Mutating a minibinder against a DUF2284 domain-containing protein

The target is a DUF2284 domain-containing protein from unclassified Candidatus Bathyarchaeota.

Target sequence: MKKSEKLNMLCRLAVELGAEEAKILTTDKIIVRNWVVWKCRFGCEYYGKSLSCPPFTPTPEETRKLLREYNYALIFRVKAPREIGRITVELEREAFLQGYYSAFAFSGGRCKLCKKCNVEKGVCLKPREMRPSMESCGIDVFATAKNAGFEINVLRSADTNYYKIGLLLIE

Starting binder sequence: SDEFDEIADPEAAEAFRELAAAQGDPEATEALRDKFDALPKKFYRRVFDLVVNDNPNLSLEELVKLLALHKEAHEDGDHQQLPW

Computed backbone of the complex, before any changes:
């Protein structure tokens, strides 16, 4: 099977799992910016309150180093924010089973797997199911989604579609 | 028993009932500013600001949708899609 066909099969699987749309993206199109985590620290009430949020997540520099190890990613868009954690973990598992042993997924938004996050003990109770969001690791979701041709919006009106973006590093 | 009964904070629930009744009347809407400024959660005040500045005559259904949208994004910690 051609490499392009294997990557496109992962995109079809993402849609099968509930994503509205999925595309392959080269990793040079994934934008990492320091200001992203500054908005977590100085604008989000969940800073320091979840193991899926800063300061417990990788820094932007750690994320940049990680991205240098990859060439291809899968990016997807969902309307159902609660679905994104399930979809991203299932995609990572399937990519691994297809031979992409370094595959690593990001979720969207903070983790809600536990009623109360075990942040005080510093040990995630569901480490196989939890993935940090792109933004919690310093990825600029707007710029990255725009590079993939996805439109996501600031929530200004009742008619605005609320999308979440997920990302799977493949190889 | 109305569209705002899900709001646990009774002051916030009443503020949104007044806001819904004020739609179509910019002066009545602006008069609610001090009440919304006193509410504890940022997304209540954000919704109020969006009504005043960007959405000046919402139907009840539209106001409920806007509130639900901002509540969900707030609970997700989504600081990139929220304006402040």
């Amino acid at each position: 099977m051609k490499k392009s066909e294997k990557l496109n099969m992962l995109c079809r699987l993402a849609v099968e799992l509930g994503a509205e749309e999925a595309k392959i993206l080269t990793t040079d199109k994934i934008i990492v910016r320091n200001w992203v985590v500054w908005k977590c620290r100085f604008g989000c009430e969940y800073y320091g309150k979840s193991l899926s949020c800063p300061p417990f997540t990788p820094t932007p520099e750690e994320t940049r180093k990680l991205l240098r190890e990859y060439n291809y990613a899968l990016i997807f868009r969902v309307k159902a924010p609660r679905e994104i954690g399930r979809i991203t973990v299932e995609l990572e598992r399937e990519a691994f089973l297809q031979g992409y042993y370094s595959a690593f997924a990001f979720s969207g938004g903070r983790c809600k797997l536990c009623k109360k996050c075990n942040v005080e003990k510093g040990v995630c109770l569901k480490p196989r199911e939890m993935r940090p969001s792109m933004e919690s690791c310093g990825i600029d979701v707007f710029a990255t989604a725009k590079n993939a041709g996805f439109e996501i919006n600031v929530l200004r009106s009742a008619d605005t579609n609320y999308y979440k973006i997920g990302l799977l590093l493949i190889e | 028993s109305d569209e705002f009964d899900e709001i646990a904070d009774p002051e916030a629930a009443e503020a949104f009932r007044e806001l819904a009744a004020a739609q179509g009347d910019p002066e009545a809407t602006e008069a609610l500013r001090d009440k919304f400024d006193a509410l504890p959660k940022k997304f209540y005040r954000r919704v109020f600001d969006l009504v005043v500045n960007d959405n000046p005559n919402l139907s009840l259904e539209e106001l409920v949708k806007l509130l639900a949208l901002h509540k969900e994004a707030h609970e997700d910690g989504d600081h990139q899609q929220l304006p402040w």

All structures and binding outcomes here are computed predictions, not assay results.

1. If you tried Leu50Tyr, Glu62Lys and Gly77Ile in the binder, what outcome would you anticipate? A steep decline in predicted binding, so the starting binder remains the parent sequence. In the parent, binder Leu50 rests on target Arg156, Glu62 on target Ala158, and loop residue Gly77 grazes target Cys44 and Tyr46. A branched side chain may not fit at 77, but the design cannot be placed reliably on the target, leaving the cause uncertain.

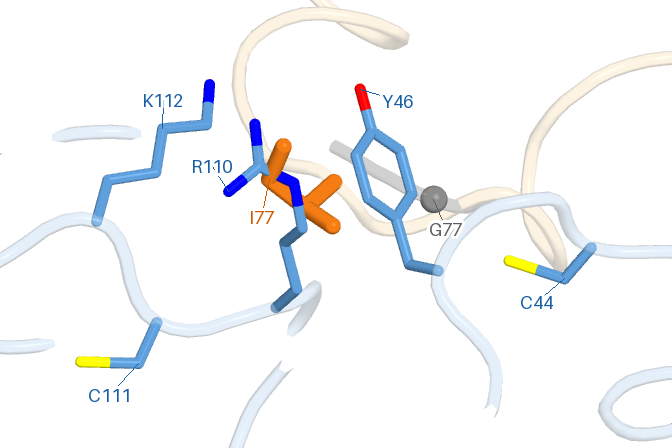
Gly77Ile laid onto the parent's pose near target Cys44, Tyr46 and Arg110, with the old residue gray, the new one orange and target residues blue. In every panel, a dashed line is a polar contact in that particular model; the text counts only contacts that most of the models share.

2. Would His79Met and Gln81Lys strengthen the binder's grip? No, predicted binding stays roughly where it was, and neither mutation is kept. Loop position 79 trades target Val36, Lys39 and Cys40 for Gly43 and Cys44. Binder Lys81 keeps the backbone pairing with target Leu155 and adds packing, but loses the hydrogen bond to target Tyr163. Gains and losses may cancel.

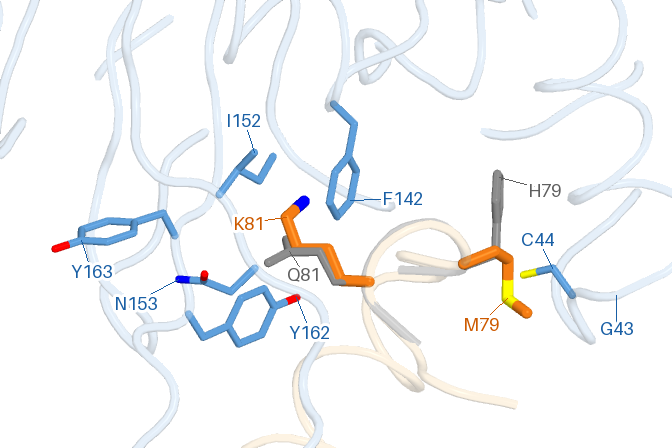
His79Met and Gln81Lys with target Gly43, Cys44, Phe142 and Tyr163.

3. What's the binding verdict on Asp54Glu and His79Trp? Favorable: stronger predicted binding, and both enter the parent sequence. Binder Glu54 preserves the salt bridge to target Arg156. Trp79 retains histidine's contacts with target Val36, Lys39 and Cys40 and also reaches Trp35 and Cys44. Its broad ring plausibly covers this largely nonpolar patch better, though neither mutation is tested alone. Target Lys164 also switches its salt bridge from binder Asp78 to Glu72.

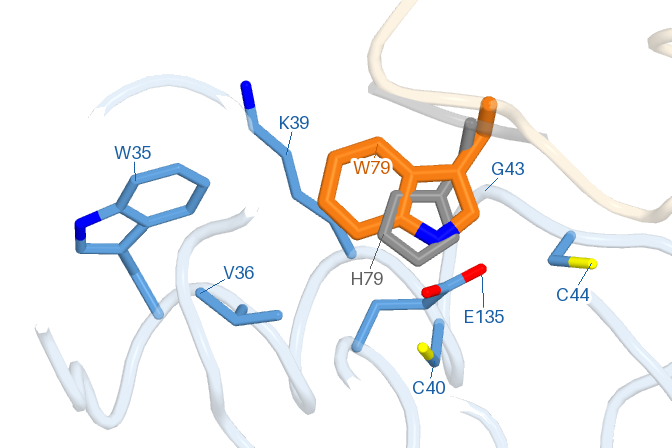
His79Trp with target Trp35, Val36, Lys39, Cys40 and Cys44.

4. What's the likely effect of Leu50Lys and His70Glu? A large predicted loss, with no dependable binding geometry, so both are dropped. In the parent, binder Leu50 lies against target Arg156, while His70 touches target Leu155 and hydrogen-bonds to its backbone. Lysine might repel the arginine, and glutamate might be costly to bury beside leucine.

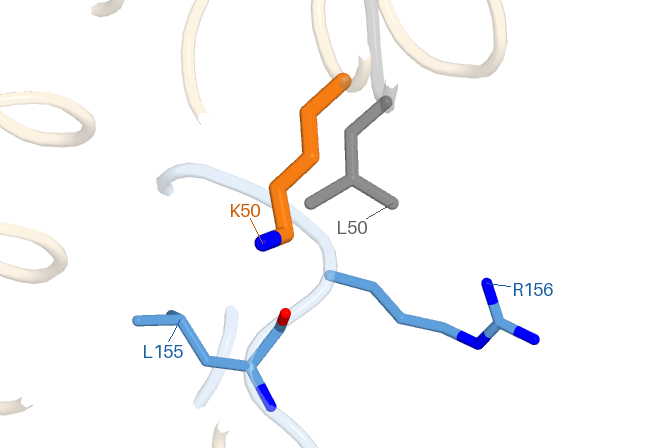
Leu50Lys with target Leu155 and Arg156.

5. If you tried His70Lys and Trp79His, what would you anticipate? A sharp decline in computed binding, and the parent stands. Binder Lys70 keeps both kinds of contact with target Leu155, whereas His79 gives up target Trp35, Val36 and Cys44. That points to the smaller ring, although the new charge at 70 may share the blame.

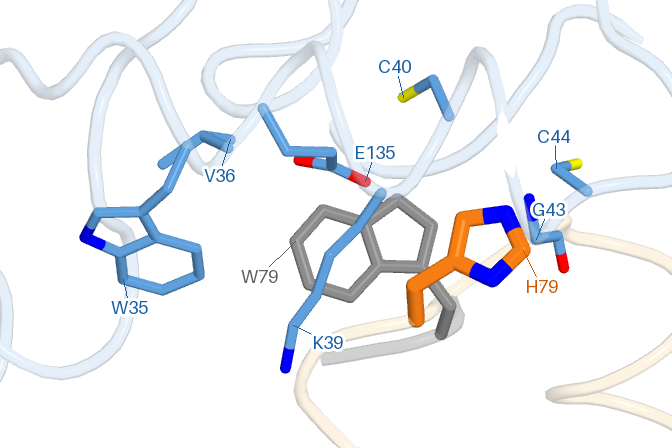
Trp79His with target Trp35, Val36, Lys39 and Cys44.

6. Would Leu69Tyr and Glu72Asp tighten the grip? No, modelled binding is about the same, and neither is retained. On the binder's fourth helix, position 69 moves from target Ala158 to Asn161 and Tyr162. The shorter Asp72 leaves target Pro81, Tyr162 and Lys164, forming its salt bridge with Arg82 instead. This looks like an even exchange.

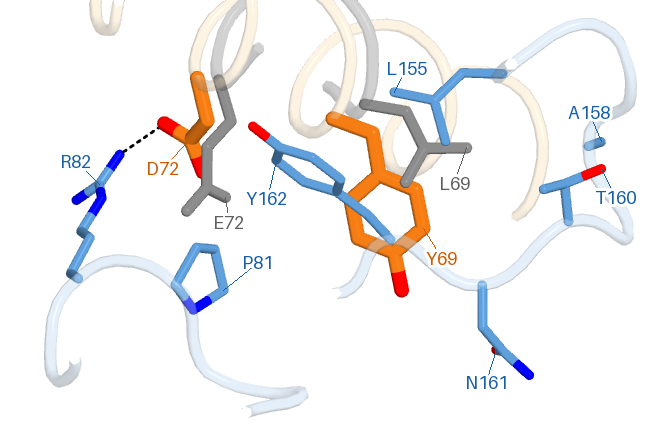
Leu69Tyr and Glu72Asp with target Arg82, Asn161 and Tyr162.

7. What's the verdict on Leu66Glu and Gln81Phe? Unfavorable: much weaker predicted binding, so both are discarded. Binder Glu66 still meets target Ser157 and Ala158 and even adds a hydrogen bond, but puts a charge where leucine sat. Phe81 keeps glutamine's packing yet loses its hydrogen bond to the backbone of target Tyr163. Design 2 loses that bond with little net effect, so charge burial or ring bulk may matter more.

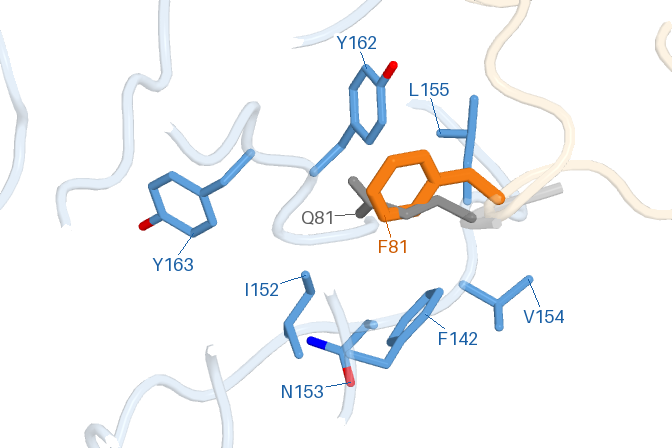
Gln81Phe with target Phe142, Ile152, Tyr162 and Tyr163.

8. What's the likely effect of Leu66Trp, Glu72Trp and Asp78Met? A large loss is predicted, and the parent is unchanged. Binder Trp66 spreads onto target Arg156, which loses its contacts with binder Leu50, Glu54 and Asn55. Trp72 forfeits the salt bridge to target Lys164, and Met78 the hydrogen bond to target Tyr162. Added bulk seems a poor substitute for these polar links.

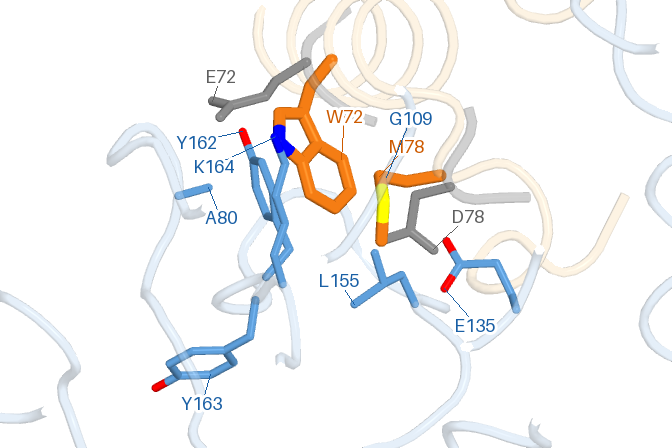
Glu72Trp and Asp78Met with target Ala80, Tyr162 and Lys164.

9. If you tried Asp5Leu, Ala28Lys and Leu60Asn, what would you expect? Essentially no change in predicted binding, and none is carried forward. These binder positions make no lasting contact with the target before or after mutation, which fits the result.

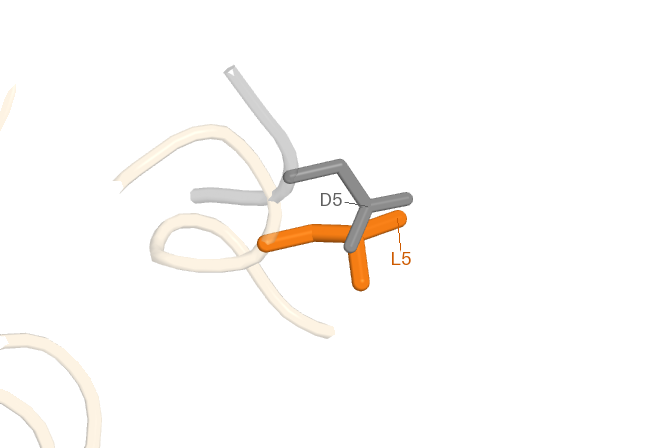
Asp5Leu, with no target residue near enough to draw.

10. Would Asn55Val, Glu62Lys and Asp78Leu strengthen the hold? No, the predicted grip weakens, so the parent stays. Binder Lys62 gains a salt bridge to target Asp159. However, Val55 loses asparagine's hydrogen bond to the backbone of target Arg156, and Leu78, now touching target Gly108 and Gly109, loses the bond to Tyr162. The lost bonds may outweigh the new charge pair.

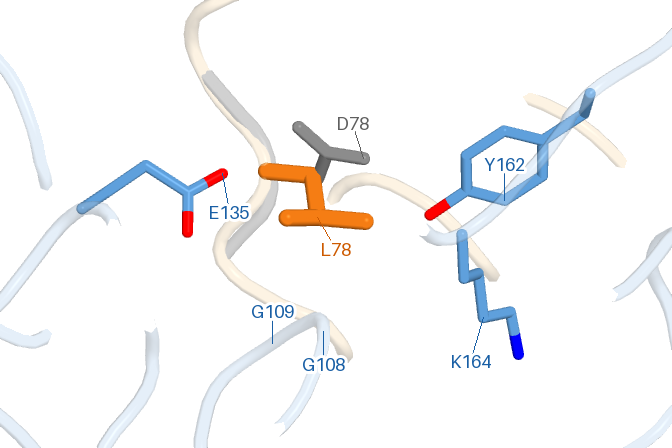
Asp78Leu with target Gly108, Gly109 and Tyr162.

11. What's the verdict on Glu72Gly and Gly77Glu? Unfavorable: far weaker computed binding and no trustworthy placement, so neither is kept. Glycine at binder position 72 cannot pair with target Lys164 and may loosen the helix. Glu77 brings bulk and negative charge near target Glu135. As in design 1, replacing Gly77 accompanies a collapse without being its proven cause.

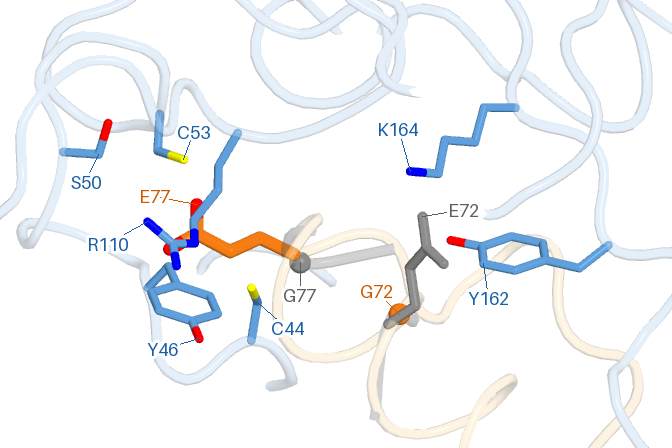
Gly77Glu and Glu72Gly laid onto the parent's pose, with target Cys44, Tyr46, Arg110 and Lys164.

12. What's the likely effect of Leu66Trp and Gln80Leu? A loss in predicted binding, and both are set aside. Binder Leu80 still lies against target Val141 and Phe142, but glutamine's hydrogen bonds to their backbone disappear. Trp66 again extends to target Arg156, while binder Glu62 and Leu69 lose touch with target Ala158. Either crowding or the missing bonds could be responsible.

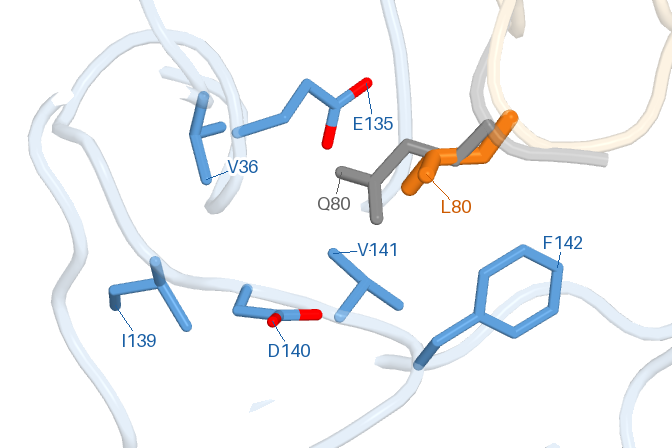
Gln80Leu with target Asp140, Val141 and Phe142.

13. If you tried Ile7Leu, Phe48Tyr and Leu69Met, what would you anticipate? An improvement in modelled binding, and all three join the parent sequence. Binder Leu69 touches only target Ala158, whereas the longer, flexible methionine also reaches Leu155, Thr160 and Tyr162. That fuller packing is a plausible explanation, though positions 7 and 48, which lack stable target contacts, could help indirectly.

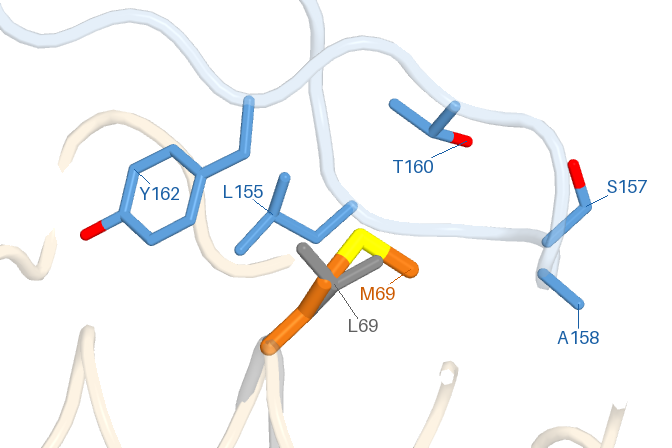
Leu69Met with target Leu155, Ala158, Thr160 and Tyr162.

14. Would Ala73Asp, Asp76Thr and Gln80Lys strengthen the grip? No, predicted binding is far weaker, no credible complex emerges, and the parent stands. There, binder Ala73 sits against target Tyr162, Asp76 forms salt bridges with target Lys112 and Lys164, and Gln80 rests on target Val141 and Phe142. The mutations remove a well-paired charge and add charges beside hydrophobic side chains, any of which could hurt.

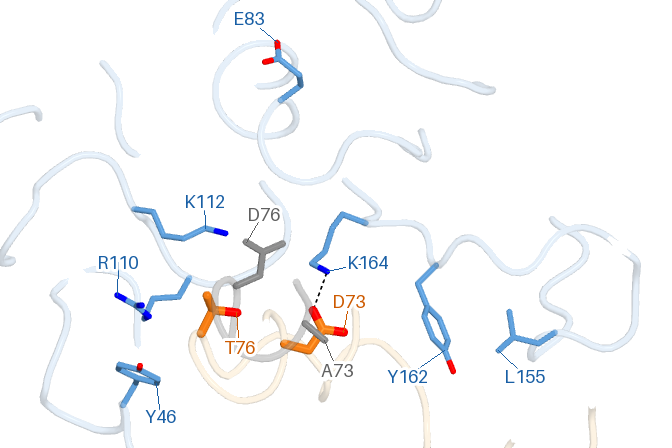
Ala73Asp and Asp76Thr with target Lys112, Tyr162 and Lys164.

15. What's the verdict on Asp34Glu, Lys42Pro and His70Val? Favorable: stronger predicted binding, and all three are kept. Binder positions 34 and 42 have no persistent target contact, while Val70 loses histidine's hydrogen bond and only brushes target Leu155. Binder Gln81 gains packing on that leucine as Met69 loses it. The contacts do not explain this gain.

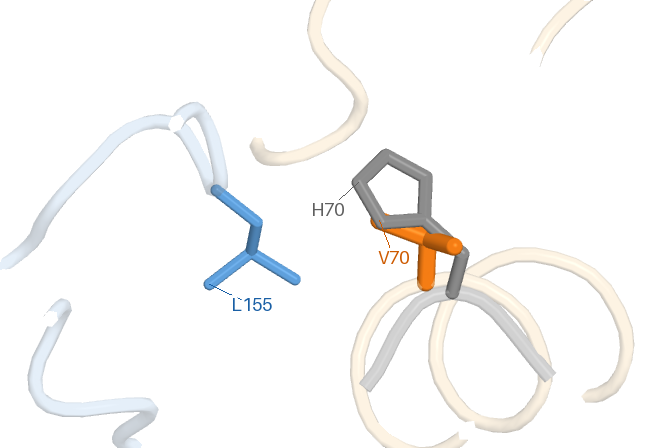
His70Val with target Leu155.

Design 15 is the best overall, with a confidently modelled interface and far better predicted binding than the start. It carries Ile7Leu, Asp34Glu, Lys42Pro, Phe48Tyr, Asp54Glu, Leu69Met, His70Val and His79Trp.

Final binder sequence: SDEFDELADPEAAEAFRELAAAQGDPEATEALREKFDALPKPFYRRVYDLVVNENPNLSLEELVKLLAMVKEAHEDGDWQQLPW

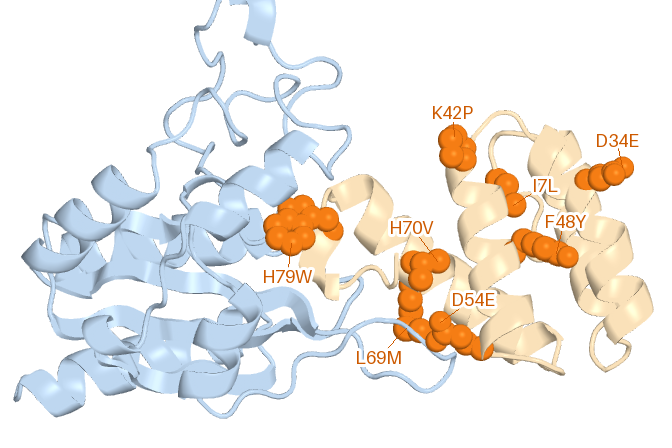
The final complex, with the target pale blue, the binder pale orange and side chains that differ from the start as orange spheres.

What does this target want from a binder? Since the mutations come in groups, each preference is an inference. For packing, the predictions favor tryptophan at binder position 79 against target Trp35, Val36, Lys39, Cys40 and Cys44, and flexible methionine at 69 against target Ala158, Thr160 and Tyr162. They also favor keeping leucines at 50 and 66 and a small alanine at 73.

For polar contacts, they favor acids at binder positions 54, 72 and 76, facing target Arg156, Lys164 and Lys112, and retaining binder Asp78. Amide side chains at 55, 80 and 81 suit the target's backbone, while the hydrogen bond from position 70 appears dispensable. The predictions discourage replacing binder Gly77, adding charge at 50, 66, 70 or 73, placing tryptophan at 66, and trading the polar groups at 55, 78 or 80 for hydrophobic ones.